The starting design is an antibody Fv that sits on the MATH domain of Arabidopsis thaliana At3g58340, a MATH and coiled-coil domain-containing protein. VH makes most of the contact, with VL meeting one target loop.

Target: DKKFCWEIKNFSSLNSERCHSVPVVIGDCKWRLVAFPKGYKADYLSLYLEVADFKSLPSGWRRYVKFRACIVNQLSQELSVQQETQRWFDQNAPGWGFENMLLLTELNAKDGGFLVNGQVMIVAEV

Starting design: VH: QITLKESGPTLVKPTQTLTLTCTFSGFSLDDIDVGISWIRQPPGKALEWLALISLRRPDKNNPSLKSRLTVTKDTSKNQVVLTMTNMDPVDTATYYCARTEKYDTIDYWGQGTLVTVSS VL: DIQMTQSPSSLSTSVGDRVTITCRASQGVKKFLAWYQQKPGKAPKLLIYEASKLHSGVASRFSGSGSGTDFTFTISSLQPEDVATYFCQQHLFFPLTFGQGTKLEIK

The two are predicted to dock like this:
Amino acid sequence: DKKFCWEIKNFSSLNSERCHSVPVVIGDCKWRLVAFPKGYKADYLSLYLEVADFKSLPSGWRRYVKFRACIVNQLSQELSVQQETQRWFDQNAPGWGFENMLLLTELNAKDGGFLVNGQVMIVAEV
Amino acid sequence: QITLKESGPTLVKPTQTLTLTCTFSGFSLDDIDVGISWIRQPPGKALEWLALISLRRPDKNNPSLKSRLTVTKDTSKNQVVLTMTNMDPVDTATYYCARTEKYDTIDYWGQGTLVTVSS
Amino acid sequence: DIQMTQSPSSLSTSVGDRVTITCRASQGVKKFLAWYQQKPGKAPKLLIYEASKLHSGVASRFSGSGSGTDFTFTISSLQPEDVATYFCQQHLFFPLTFGQGTKLEIK
């Protein structure tokens, strides 16, 4: 299992509907996170893991992944929100994730610990 | 040009399994916003959404069908497949596949295929 | 499940008339409401999405408004080719749900 951290800086002033982390190489695949920081349709942060350049992988590629995502509470680590799932990733399913990762009202709450100094911190374990 | 076309049997006996294939062109499922929905319409009745398949987001099924539905995809063939078990005469309907886009908007529909369930 | 209720269930009117169809959602769906046109024997065609946005290639006589639970669809001046059944559909919550339809005819 490999961990990587995604710091989303200037979170409150993001203009785009979605953003993604810099890809991280784990094994022979490039992995990245994709988020909808202002929500997609519902009032939740949505967070997905995907294989960044899956079309360049050999035909028939498959990866069994236990994906654990954590939205870090930067003031009190025990208040962090975590979800996990496990599944096969392949050319027909190069992404998977959590549509309702964390309520945006909780994420953006003043002194709630998730948004600190304009920054949200996400830790993924793949 | 975006097209979708449903194919499969038009007559099914009660208790049998229905398998329908949607073949699409003019777009790919690569974008996280894009998916394929299955929708049906019994003769003279309202449309009923059945399922949404996408490449990068979890699939969704209409819970009213109690796991009778399985949806699969083959991106190398631009196909998605609906499988529906234990067919009953009440399942007689025109079945559509349709492109689902940003915010789960259903924007382009196939022509539909009438499936009749009778002995 | 979000129930979508349309009014009226049928409507008969004249070419050139203004047509108004309403749709009520059983819970708030924000602006995630679409309107479809379906002619006999044909697949539905998307006209309006996100309550008021006109889909590509759709005539400007079609419009939509509303948010939350109450939505209105309008044809500003009815044309002969507008004879069809019209459906609303919410696209906020799964399962996606449709109204029962409004059958529009010309007198």

Every structure and binding effect described here is computed, not measured. Numbering is sequential along each chain, without an antibody scheme. Binder residues carry VH or VL, and unprefixed residues are the target's.

In CDR-H1, VH D31 and VH D33 pair with R18, while VH I32 rests against F36 and Y48. CDR-H2 lies along P94, G95 and W96, with VH R56 reaching E50, and the VH framework touches N92. CDR-H3 meets E17 and Y40 and joins VL around K41. This design is the first reference, and any variant that improves on the reference takes its place.

VH R56K with VH Y103K is likely an improvement. VH K56 keeps the salt bridge to E50 and adds close contact with it. VH K103 turns a hydrogen bond to E17 into a salt bridge, while VH K102 and VH D33 lose their bridges to E17 and R18, respectively. This variant cannot divide the credit, and both replacements enter the reference.

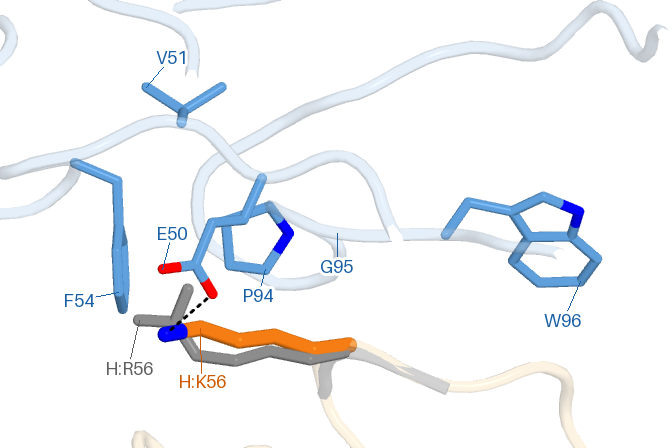
VH R56K beside E50, F54 and P94, with the old side chain gray, the new one orange and target residues blue. Each close-up shows one of several predicted models, with close polar atoms joined by dashes; a bond that most other predictions lack is treated as absent in the text.

VH P58L seems to hurt predicted binding. Leucine still touches W96, but VH K56 loses its packing against E50 and F54, and VH R57 leaves Y48 and nears the like-charged K41. Proline's rigidity may hold the loop in a shape that serves its neighbours.

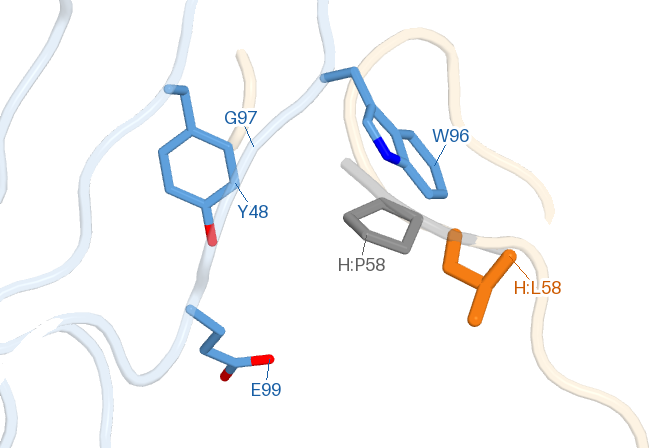
VH P58L near Y48, W96 and E99.

Given VH K56M, the variant is expected to fall short of the reference in binding. Methionine stays against P94 and G95 but gives up F54 and E50, and the bridge from VH K60 to E99 also goes. It resembles lysine in length, so the missing charge is a plausible cause.

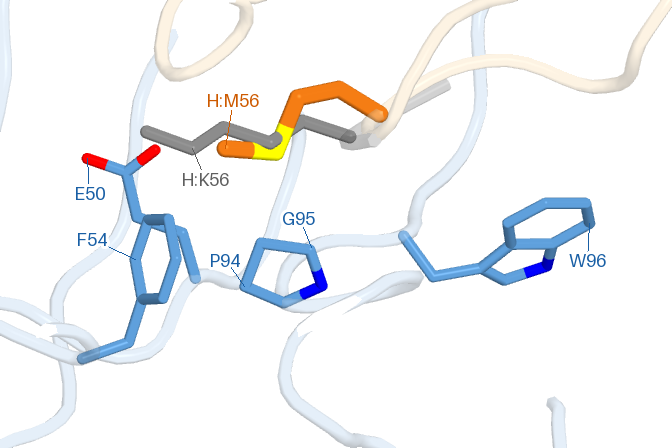
VH K56M near E50, F54, P94 and G95.

Going back with VH K56R reduces predicted binding. Arginine still bridges to E50 and touches F54, P94 and G95, but lacks lysine's packing against E50. This isolates a benefit of VH K56 and suggests that charge is not enough: the slimmer lysine may fit better.

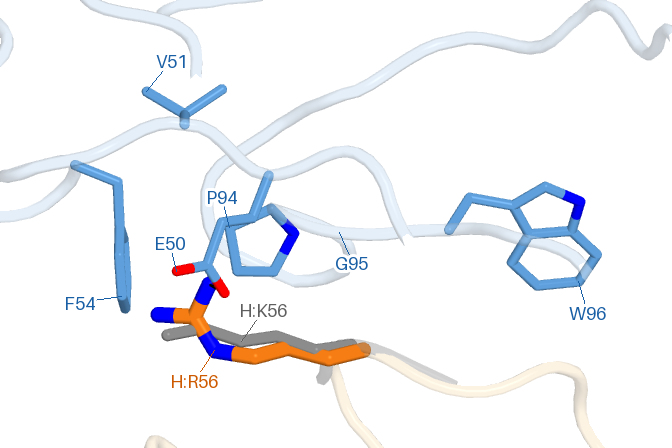
VH K56R beside E50, F54 and P94.

VH D33E is likely beneficial for binding relative to the reference. Aspartate here contacts only Y40. Glutamate, a methylene longer, gives up the hydrogen bond to Y40 but lies against R18, F36 and Y40 and restores the R18 salt bridge. The extra reach probably explains the gain, and the replacement is carried forward.

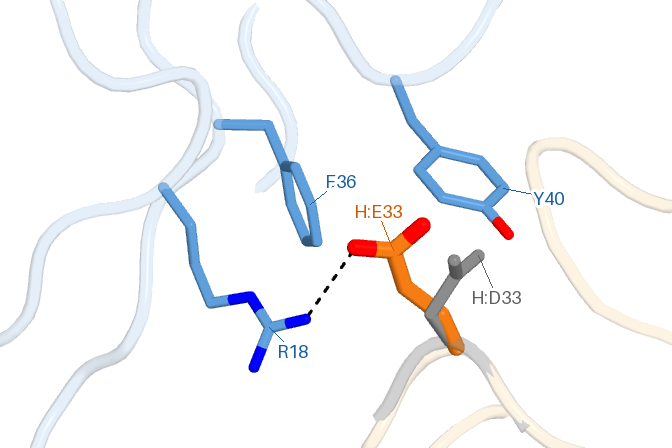
VH D33E among R18, F36 and Y40.

If the binder takes on VH L55T, its engagement with the target will likely be preserved. Threonine touches N92 and P94 as leucine does, and adds a hydrogen bond between its backbone and that of G95. Losses elsewhere, including VH K56's contact with F54, may offset this. The reference keeps leucine.

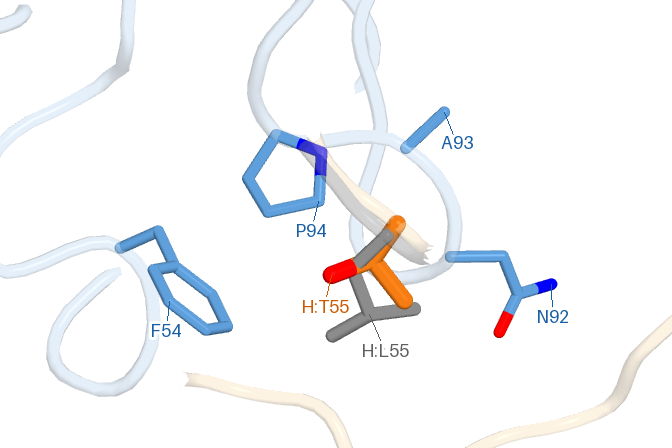
VH L55T near F54, N92 and P94.

VH K103Y is likely a step forward. Tyrosine trades lysine's salt bridge to E17 for a hydrogen bond and stays against Y40 and K41. VH K102 regains its bridge to E17, and VH E33 gains a hydrogen bond to Y40. A single lysine seems enough for E17, leaving the neighbouring position better filled by a ring. Tyrosine returns to the reference, which now differs from the start by VH D33E and VH R56K.

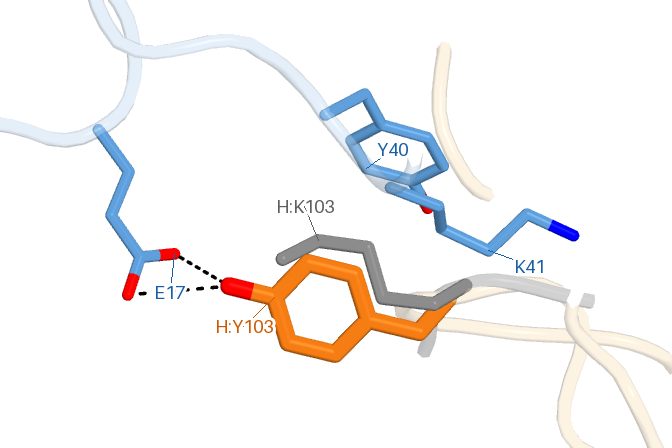
VH K103Y beside E17, Y40 and K41.

VH K102R seems not to matter for predicted binding and is not kept. Either side chain bridges to E17. Arginine also approaches the positive R18, which may cancel any advantage of its broader charged group.

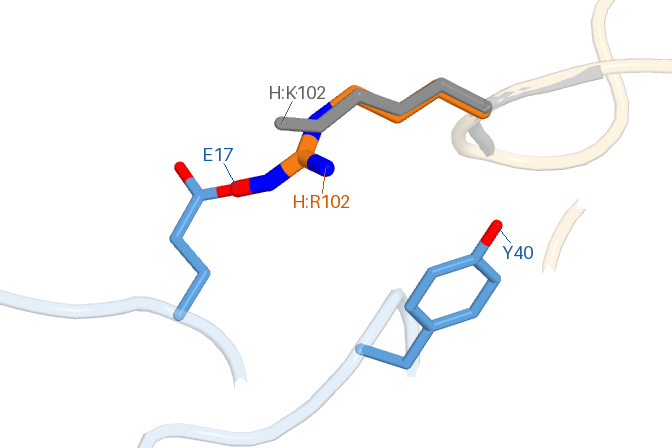
VH K102R near E17 and Y40.

With VH P58V and VH Y103E, the variant is expected to fall far short of the reference in binding. Valine retains the W96 contact. Glutamate holds on to K41 but loses tyrosine's contacts with E17 and Y40, and VH E33 loses its hydrogen bond to Y40. An acid near E17 is plausibly repelled, though removing the proline may share the blame.

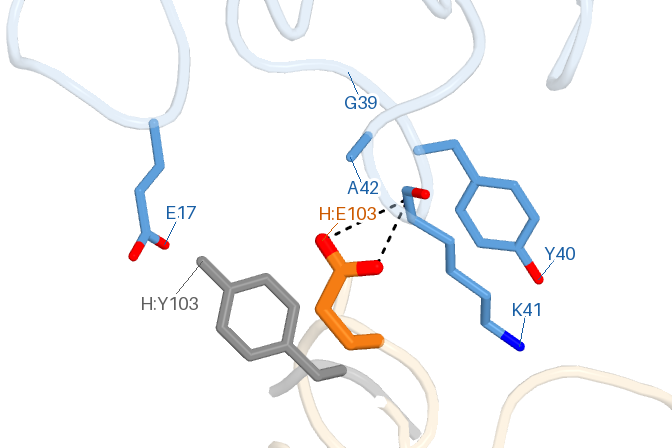
VH Y103E near E17, Y40 and K41.

VL L92Y basically leaves predicted binding as it was, and leucine stays. Both residues rest against K41 and hydrogen-bond to it through their backbone, so the larger ring appears to add little.

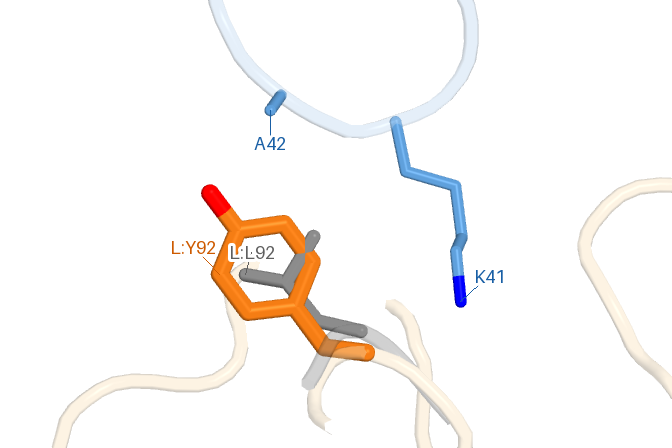
VL L92Y beside K41 and A42.

VH Y103T is likely detrimental to binding relative to the reference. Threonine makes backbone hydrogen bonds to Y40 and K41, but no longer reaches E17 or lies against Y40. A hydroxyl on so short a side chain apparently cannot stand in for tyrosine.

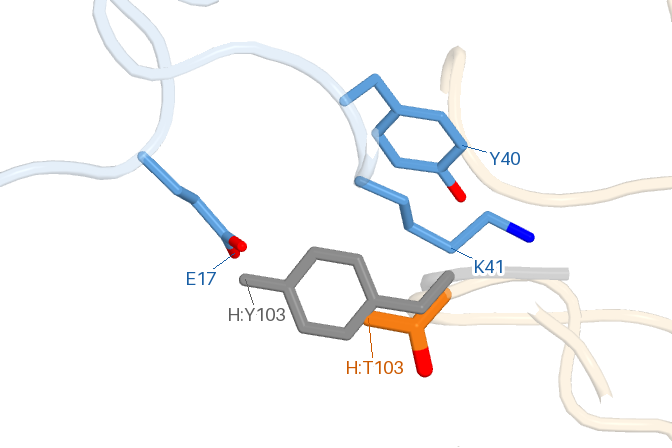
VH Y103T beside E17, Y40 and K41.

If the binder takes on VH I32Y and VL K30H, its engagement will likely be impaired. VH Y32 gains V34 and a hydrogen bond to E50 but leaves R18, and VH E33 loses its packing against R18 and F36. VL H30 only grazes D43, where lysine forms a salt bridge and also bonds to the K41 backbone. Crowding in CDR-H1, the lost charge or both could be responsible.

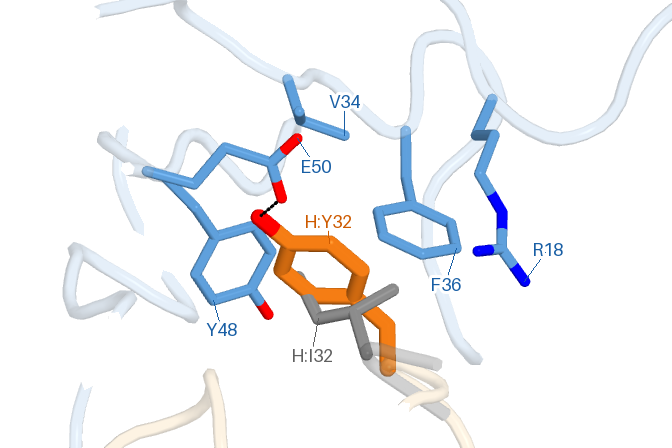
VH I32Y among R18, V34, F36, Y48 and E50.

VH Y103Q is likely a setback. Glutamine keeps the backbone hydrogen bond to Y40 and the contact with K41, but loses the packing against Y40. Neither it nor VH K102 engages E17. A flexible polar chain seems a poor substitute for the ring.

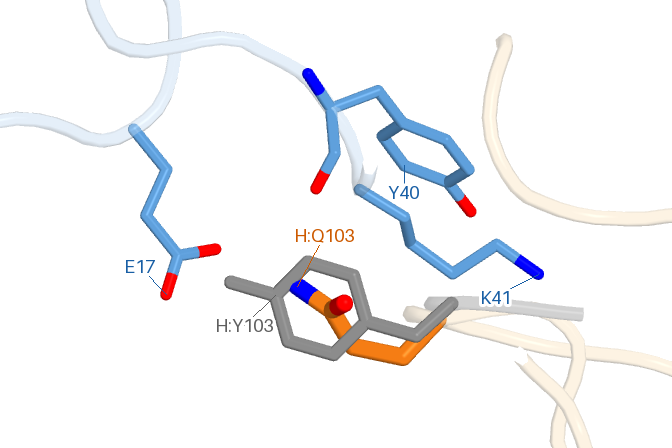
VH Y103Q beside E17, Y40 and K41.

VH K56M, now alongside VH E33 and VH Y103, again seems to hurt predicted binding. This time methionine touches E50, F54, P94 and G95 just as lysine does, and only the salt bridge is lost. That points more directly to the charge pairing with E50.

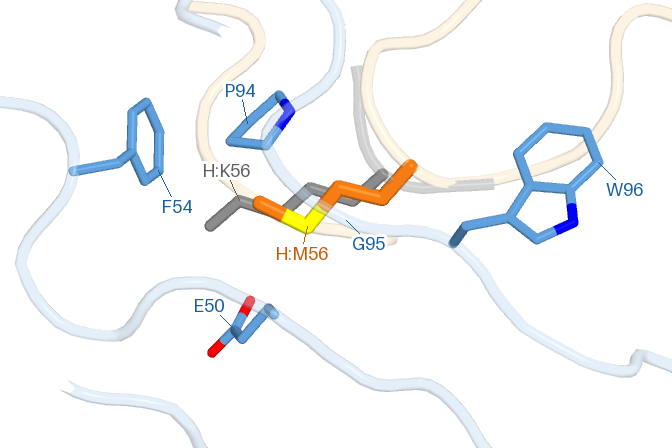
VH K56M among E50, F54, P94 and G95.

Given VH K56M together with VL H91N, the variant is expected to bind less well than the reference. The E50 bridge is again missing, while VL N91 keeps histidine's backbone hydrogen bond to K41. Methionine is the probable cause, since it is unfavourable alone.

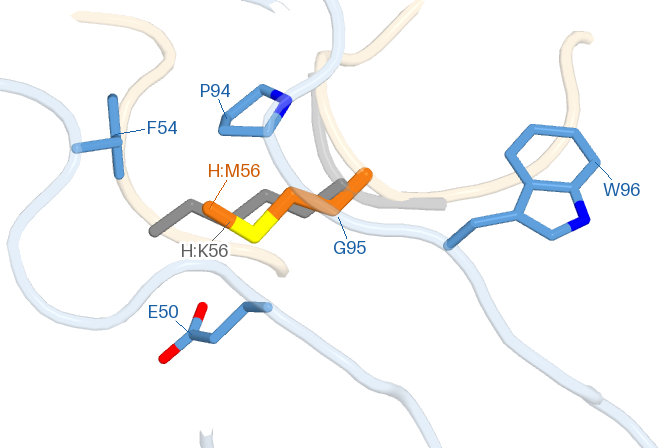
VH K56M near E50, F54 and P94.

Pairing VL F32Y with VL H91N leaves predicted binding about where it was, and neither is kept. The ring of VL Y32 still leans on K41, and the backbone bond from VL N91 persists. Neither contact appears to depend on the atoms that change.

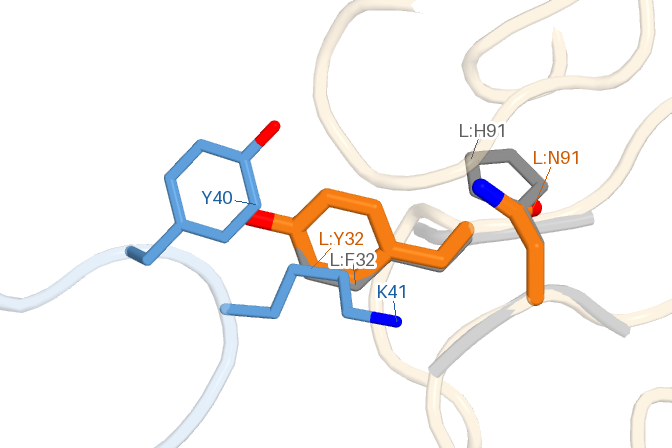
VL F32Y and VL H91N near Y40 and K41.

The best design overall is the standing reference, carrying VH D33E and VH R56K. It is predicted to bind far better than the start, and its interface is modelled with confidence.

Final design: VH: QITLKESGPTLVKPTQTLTLTCTFSGFSLDDIEVGISWIRQPPGKALEWLALISLKRPDKNNPSLKSRLTVTKDTSKNQVVLTMTNMDPVDTATYYCARTEKYDTIDYWGQGTLVTVSS VL: DIQMTQSPSSLSTSVGDRVTITCRASQGVKKFLAWYQQKPGKAPKLLIYEASKLHSGVASRFSGSGSGTDFTFTISSLQPEDVATYFCQQHLFFPLTFGQGTKLEIK

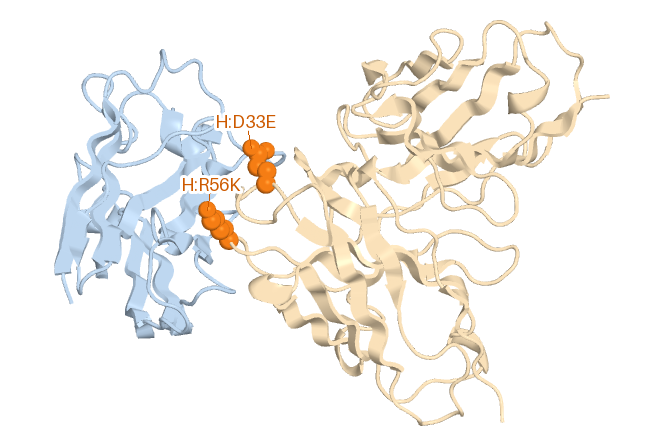
The final complex, with the target pale blue, the binder pale orange and the side chains from VH D33E and VH R56K as orange spheres.

Against this target, the predictions favor charged side chains that also fit the surface around their partners: lysine at VH 56 for E50, and glutamate at VH 33 for R18, F36 and Y40. They favor tyrosine at VH 103, spanning E17, Y40 and K41, beside lysine or arginine at VH 102. Proline is preferred at VH 58. VH I32 and VL K30 are worth retaining, although they are only tested together. K41 is held by VH D104, which is never varied, and by VL 32, 91 and 92, which tolerate the replacements tried, as does VH 55. The predictions argue against methionine or arginine at VH 56, leucine at VH 58, and giving up the ring at VH 103, perhaps most of all for an acid near E17.